Swaps in a minibinder against a Phenylobacterium cupin

The starting design is a 70-residue minibinder that lays its strands and loops against the target, a cupin domain-containing protein from Phenylobacterium. All structures and binding outcomes here come from computational prediction, not measurement.

Target sequence: MIDWADRAWPGAVKPEWFAGQSEGRLAKPLGITQFGVNLVTLAPGAYSALRHWHAAEDEFVHVLSGELVLIDDHGEHVLTAGSSAGFPAGVANGHHLVNRSEAPATFLAVGSRRPGDEVVTYLDDEVGVVRK

Starting binder: MKARIKLKSFEEVKKFLKENGFKIVREYLQNGDERILIEVEYEDENGDVWEDLFFFSKKRKKLFHLSDSV

Folding the sequences together gives this model.
Amino acid sequence: MIDWADRAWPGAVKPEWFAGQSEGRLAKPLGITQFGVNLVTLAPGAYSALRHWHAAEDEFVHVLSGELVLIDDHGEHVLTAGSSAGFPAGVANGHHLVNRSEAPATFLAVGSRRPGDEVVTYLDDEVGVVRK
Amino acid sequence: MKARIKLKSFEEVKKFLKENGFKIVREYLQNGDERILIEVEYEDENGDVWEDLFFFSKKRKKLFHLSDSV
């Protein structure tokens, strides 16, 4: 697994947001291609991603341990072990997770894969709409 | 750390990614030639291959890691 907190980054993938994120890919090594399953750990202060939503891919989260804050267009929602959240494709609800607690938190991230025709909308104006 | 290197062009970004162990798999120009999305692969010490996304804007001169996590 890559622990992004241990990598030196040249200036600017908002390194303070992603310092302390680590990720293990669970589905791909098992030969699964139609969706991804990632085991993600966020240290205190880390974010899961830039705030975004997908036109073609569903996303699902299940918290395994610790406490995370889901931030979306409807506000902030505390998630703890056993909590789930879902983000259907095409629903314009910009979202991400942040660990605002003082301990690590771990979750499963599941996402469908639509290679070749995905549009991701990022709420950060400097990124905006990205097409694959 | 010496993360003060300022990336000013697509070629500097691609060179940086390659020097840090990423294999560039695909590039997509965004908004004409102002921005670029870069798909990469990275092999870790256990032989596992990771896929990831980077995004760079010439205007901001900033490399973004675009996680496919939530």

Binder F16, F22 and F54 gather around target W9. Binder R35 hydrogen-bonds to the backbone of target V127 and V129, while binder L37 and F55 rest against target V130. The binder's terminal V70 sits among target E59, V61, F87 and L97. Each trial swaps binder residues in the parent sequence, meaning the best design so far, and is compared with it.

Trial 1, L37E, scores below the parent sequence. Leucine lies against target V130 and K132, and with glutamate the binder cannot be placed reliably. A charge probably suits this spot less than a nonpolar side chain does, despite the nearby lysine.

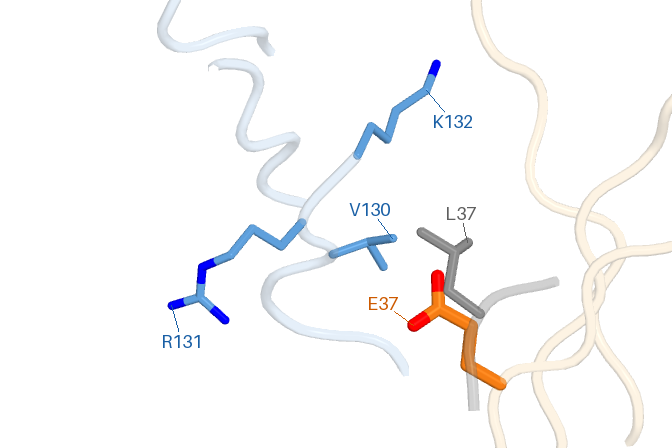
L37E beside target V130, R131 and K132, with the old side chain gray, the new one orange and target residues blue. The close-ups each come from a single predicted structure, whose polar contacts are dashed; the text counts only contacts that most of the models share.

Trial 2, A3P/H65Y, is superior by the score. Alanine only grazes target P10, whereas proline meets target P15, F18 and L50. Position 65 trades target W4 for W9, P15 and F18. The pose shifts, moving binder F16 from target W9 and P10 to V13. Both new rings plausibly suit this nonpolar patch, though neither can be credited alone. Both are carried forward.

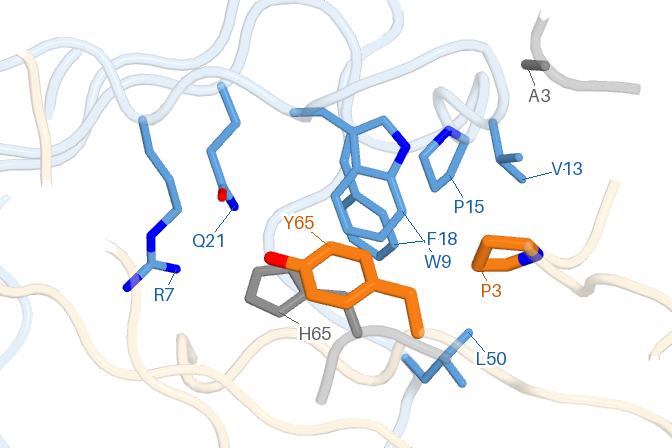
A3P and H65Y with target W9, P15, F18 and L50.

In trial 3, K62R/S67E/D68S, the predicted effect is negative. Arginine keeps the salt bridge to target E126, and the new S68 makes little contact. Glutamate pairs with target K132 but gives up serine's contacts with target F18, A49 and the S48 backbone. Binder V70 also loses target S48 and V61, so the losses may outweigh the new charge pair.

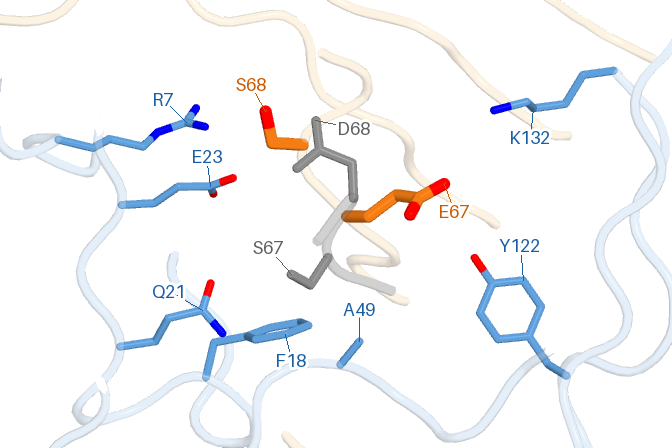
S67E and D68S with target R7, F18, E23, A49 and K132.

Trial 4, D52Y, is expected to enhance affinity. Aspartate forms a salt bridge with target R7. Tyrosine instead lies against target R7 and W9 and hydrogen-bonds to the A8 backbone, while binder Y42 and W50 gain contacts nearby. A ring with a polar tip seems to fit this loop better than a charge does. The swap is kept.

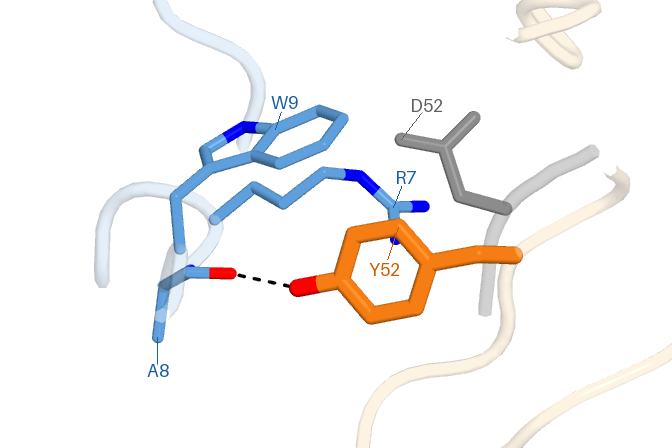
D52Y with target R7, A8 and W9.

Trial 5, Y28F/L37F/Y65H, is inferior by the score. Positions 28 and 37 both let go of target K132, although the new F37 reaches target V130. Histidine retains target F18 but not W9 or P15, and the pose shifts. The loss could come from either region.

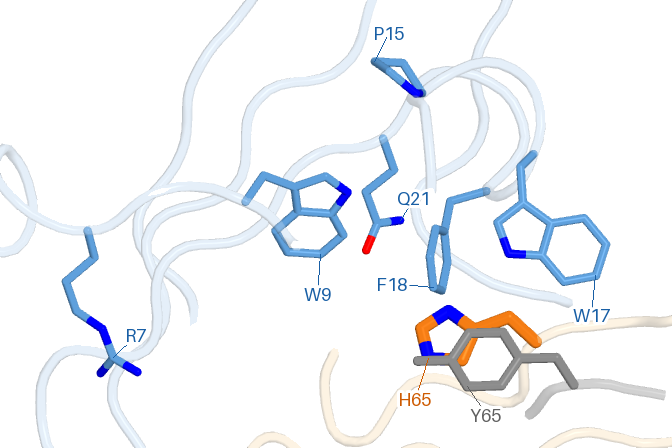
Y65H with target W9, P15 and F18.

Trial 6, V70H, is expected to reduce affinity. Valine nestles among target E59, V61, F87 and A109. Histidine ends up at target G111, with a backbone hydrogen bond to target R113. It is probably too large or too polar for the mostly hydrophobic pocket.

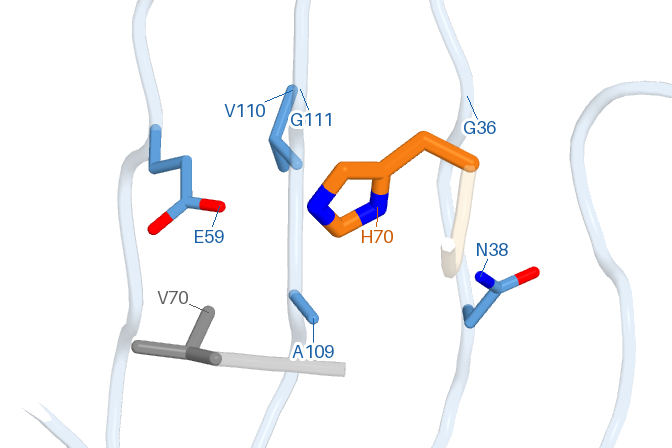
V70H, with the old binder laid onto the new pose, near target E59, A109 and G111.

Trial 7, Q30S/E39W, scores below the parent sequence. Glutamine touches target R131 and hydrogen-bonds to its backbone, which serine seems too short to do. Tryptophan, like the glutamate before it, only brushes target K132. Binder Y28 and L37 lose that lysine too, suggesting a looser hold on the target's tail.

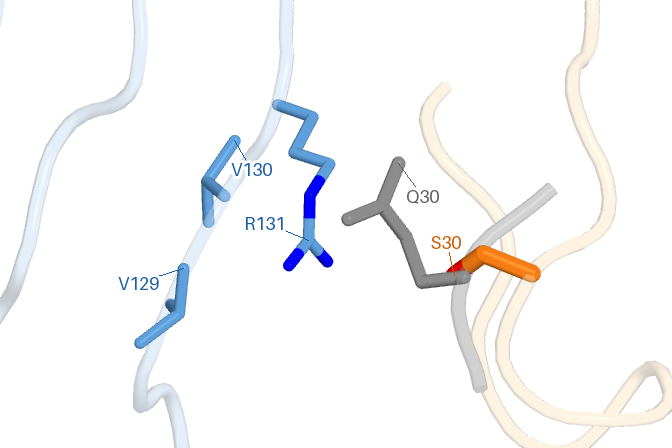
Q30S with target V129, V130 and R131.

For trial 8, F55L, the predicted effect is positive. Both side chains contact target V127 and V130, so the local contacts do not explain the gain. The smaller leucine may let the binder settle differently, since binder K2 gains a salt bridge to target D124 and binder P3 gains contact with target L50. Leucine joins the parent sequence.

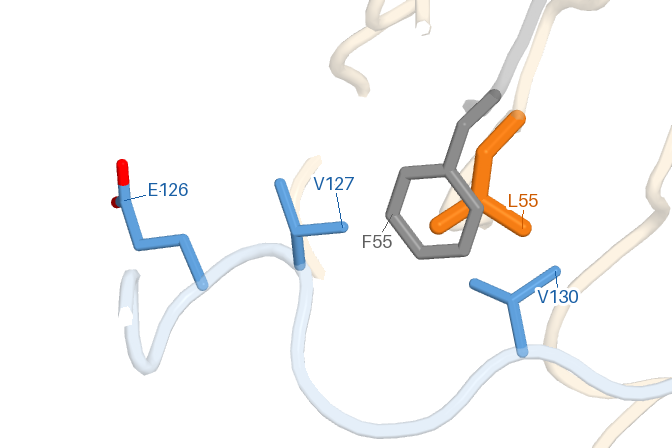
F55L with target E126, V127 and V130.

Trial 9, P3I, scores about level with the parent sequence. Isoleucine keeps proline's contacts with target P15 and F18 and drops W17 and L50, at no evident cost. Proline stays.

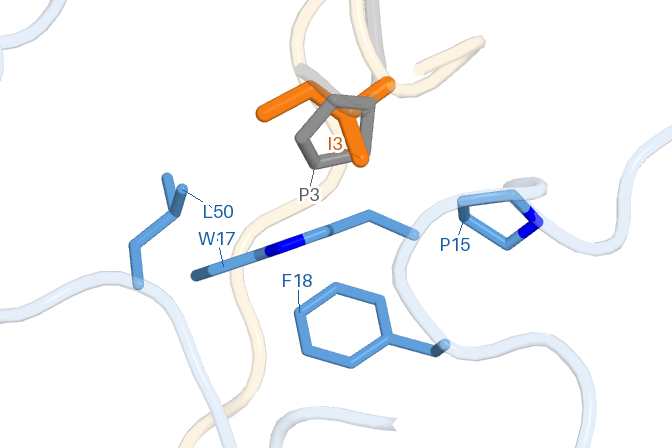
P3I with target P15, W17, F18 and L50.

Trial 10, Q30D/Y42I/V49Y, is far inferior by the score. Aspartate loses the hydrogen bond to the target R131 backbone, and isoleucine keeps target P10 but not A8. Position 49 loses its backbone hydrogen bond to target R25, though binder E51 picks one up. Binder K2 also parts from target D124. With losses so scattered, no single swap can be blamed.

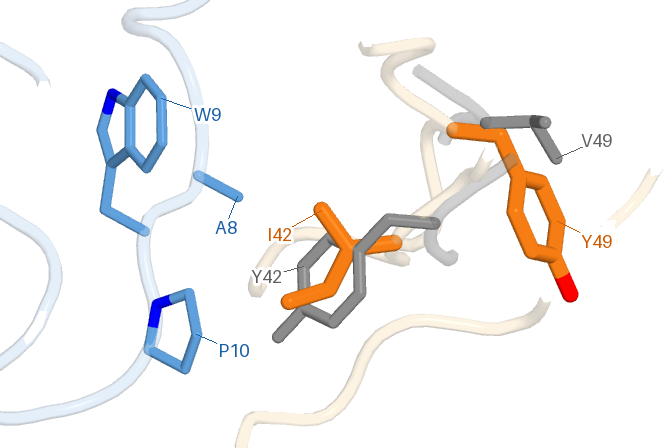
Y42I and V49Y with target A8, W9 and P10.

Trial 11, R35T, has a negative predicted effect. Arginine hydrogen-bonds to the backbone of target V127 and V129, while threonine finds no lasting partner. Binder Y28, L37 and E39 all lose target K132, which suggests that the long arginine pins the tail in place for its neighbours.

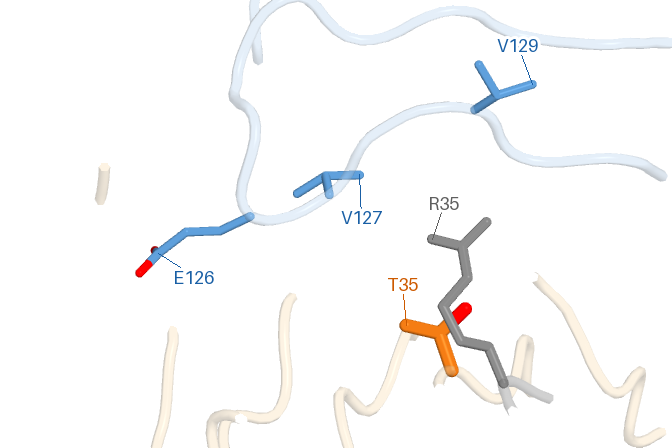
R35T with target E126, V127 and V129.

Trial 12, R4Y/L53S/S57N, scores far above the parent sequence. Tyrosine gives up arginine's salt bridges to target D124 and E126 and only skims target P15. Position 53 hardly engages the target before or after. At position 57, asparagine reaches the target E126 backbone with a hydrogen bond that serine lacks. Meanwhile binder K2 leaves target D124 to pair backbone to backbone with target E16, and binder M1 meets target W17. The new hydrogen bonds may account for the gain, but the swaps are not tested separately. All three are carried forward.

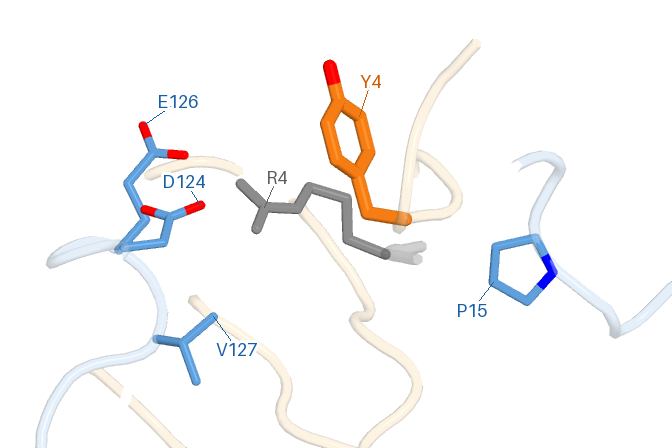
R4Y with target P15, D124 and E126.

In trial 13, S67P, the predicted effect is roughly neutral. Proline loses serine's hydrogen bond to the target S48 backbone, keeps target A49 and adds F18. The extra nonpolar contact may offset the lost bond. Serine is retained.

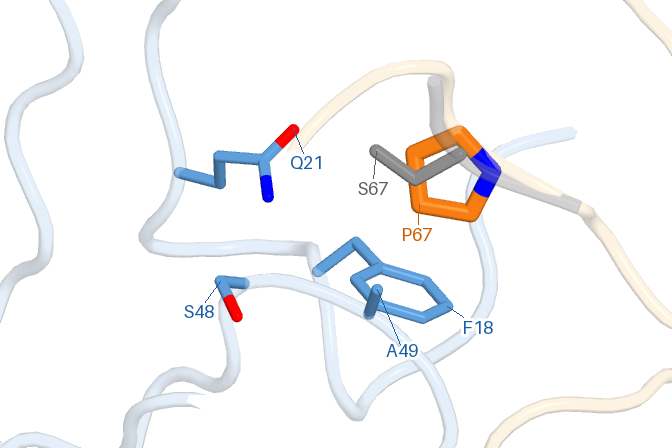
S67P with target F18, S48 and A49.

Trial 14, P3V, is inferior by the score. Valine touches target W17 and L50 just as proline does, but binder K2 loses its backbone hydrogen bonds to target E16 and W17. Proline's rigidity may support that pairing, which had not yet formed when isoleucine was tolerated here.

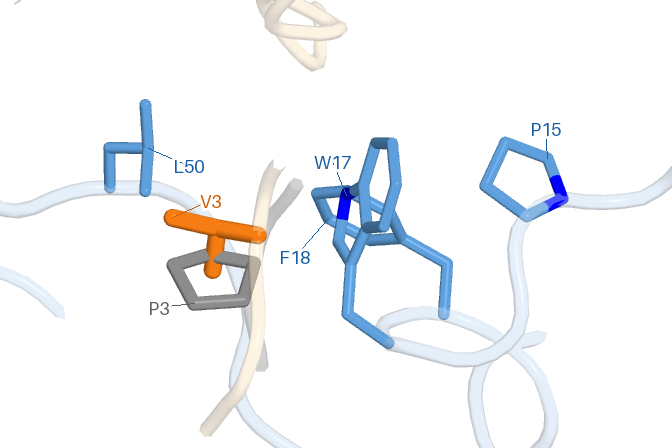
P3V with target P15, W17, F18 and L50.

Trial 15, Q30D/F64H/Y65W, is expected to reduce affinity. Aspartate again misses the target R131 backbone, and neighbouring binder residues lose target K132. Histidine keeps target V127 but sheds L50 and E126. Tryptophan holds target W9 and F18 while exchanging P15 for Q21. Any of the three could contribute.

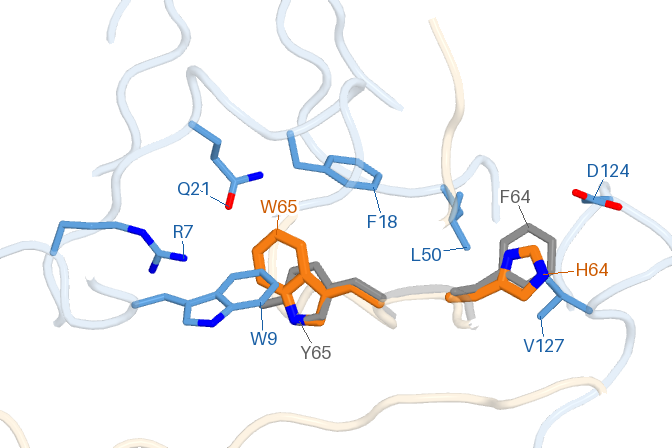
F64H and Y65W with target W9, F18, Q21, L50 and V127.

Trial 16, F22Y, is about equal by the score. Phenylalanine rests on target P10 and V13, whereas tyrosine touches target A12 and hydrogen-bonds to the V13 backbone. Binder I5 and F16 lose target V13, so gains and losses appear to cancel. The swap is not kept.

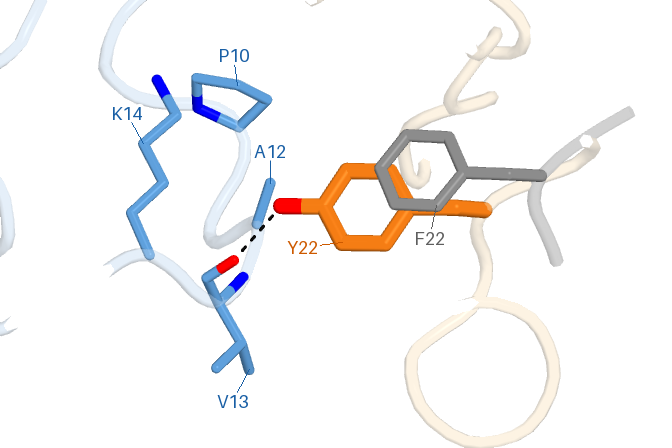
F22Y with target P10, A12 and V13.

Trial 17, F22P/L55M/L66K, scores far below the parent sequence. Beforehand, binder F22 covers target P10 and V13, binder L55 covers target V127 and V130, and binder L66 covers target Y122 and V130. Afterwards, no dependable arrangement of the complex emerges. Losing an aromatic ring and placing a charge against nonpolar residues are plausible causes, but there are no new contacts to check them against.

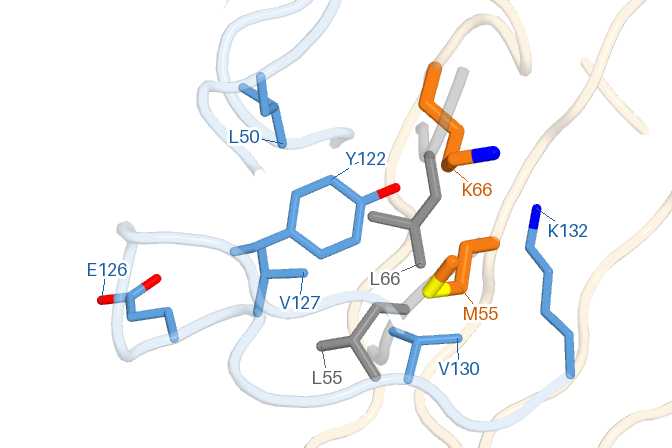
L55M and L66K with target Y122, V127 and V130.

The best design overall comes from trial 12. It carries A3P/R4Y/D52Y/L53S/F55L/S57N/H65Y, scores far above the starting design and has a confidently predicted interface.

Final binder: MKPYIKLKSFEEVKKFLKENGFKIVREYLQNGDERILIEVEYEDENGDVWEYSFLFNKKRKKLFYLSDSV

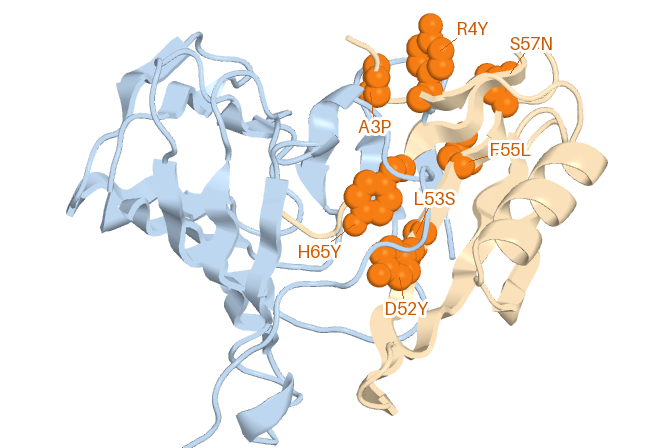
The whole final complex, with the target pale blue, the binder pale orange and side chains that differ from the start as orange spheres.

Near the target's N-terminus, the predictions favor rings and nonpolar surface. The clearest case is tyrosine at binder position 52, preferred over a salt-bridging aspartate against target R7, A8 and W9. Binder Y65 on target W9, P15 and F18 is favored together with binder P3, which appears to support backbone pairing with target E16 and W17. Binder position 22 accepts either phenylalanine or tyrosine.

Along the target's tail, they favor polar side chains long enough to reach its backbone. Binder R35 has direct support, while Q30 and N57 are tested only alongside other swaps, N57 arriving with Y4 and S53. Binder leucines at 37, 55 and 66 surround target V130, with leucine preferred over phenylalanine at 55. The pocket at target V61 and F87 favors a compact nonpolar residue, valine, at binder position 70.

The predictions argue against a negative charge at binder position 37, a short side chain at 35, histidine at 70, and valine at 3 once the backbone pairing is present. Combined swaps also cast doubt on shortening position 30 or charging position 66. Salt bridges alone are a poor guide, since the favored designs give up several while gaining nonpolar contact and hydrogen bonds to the target's backbone.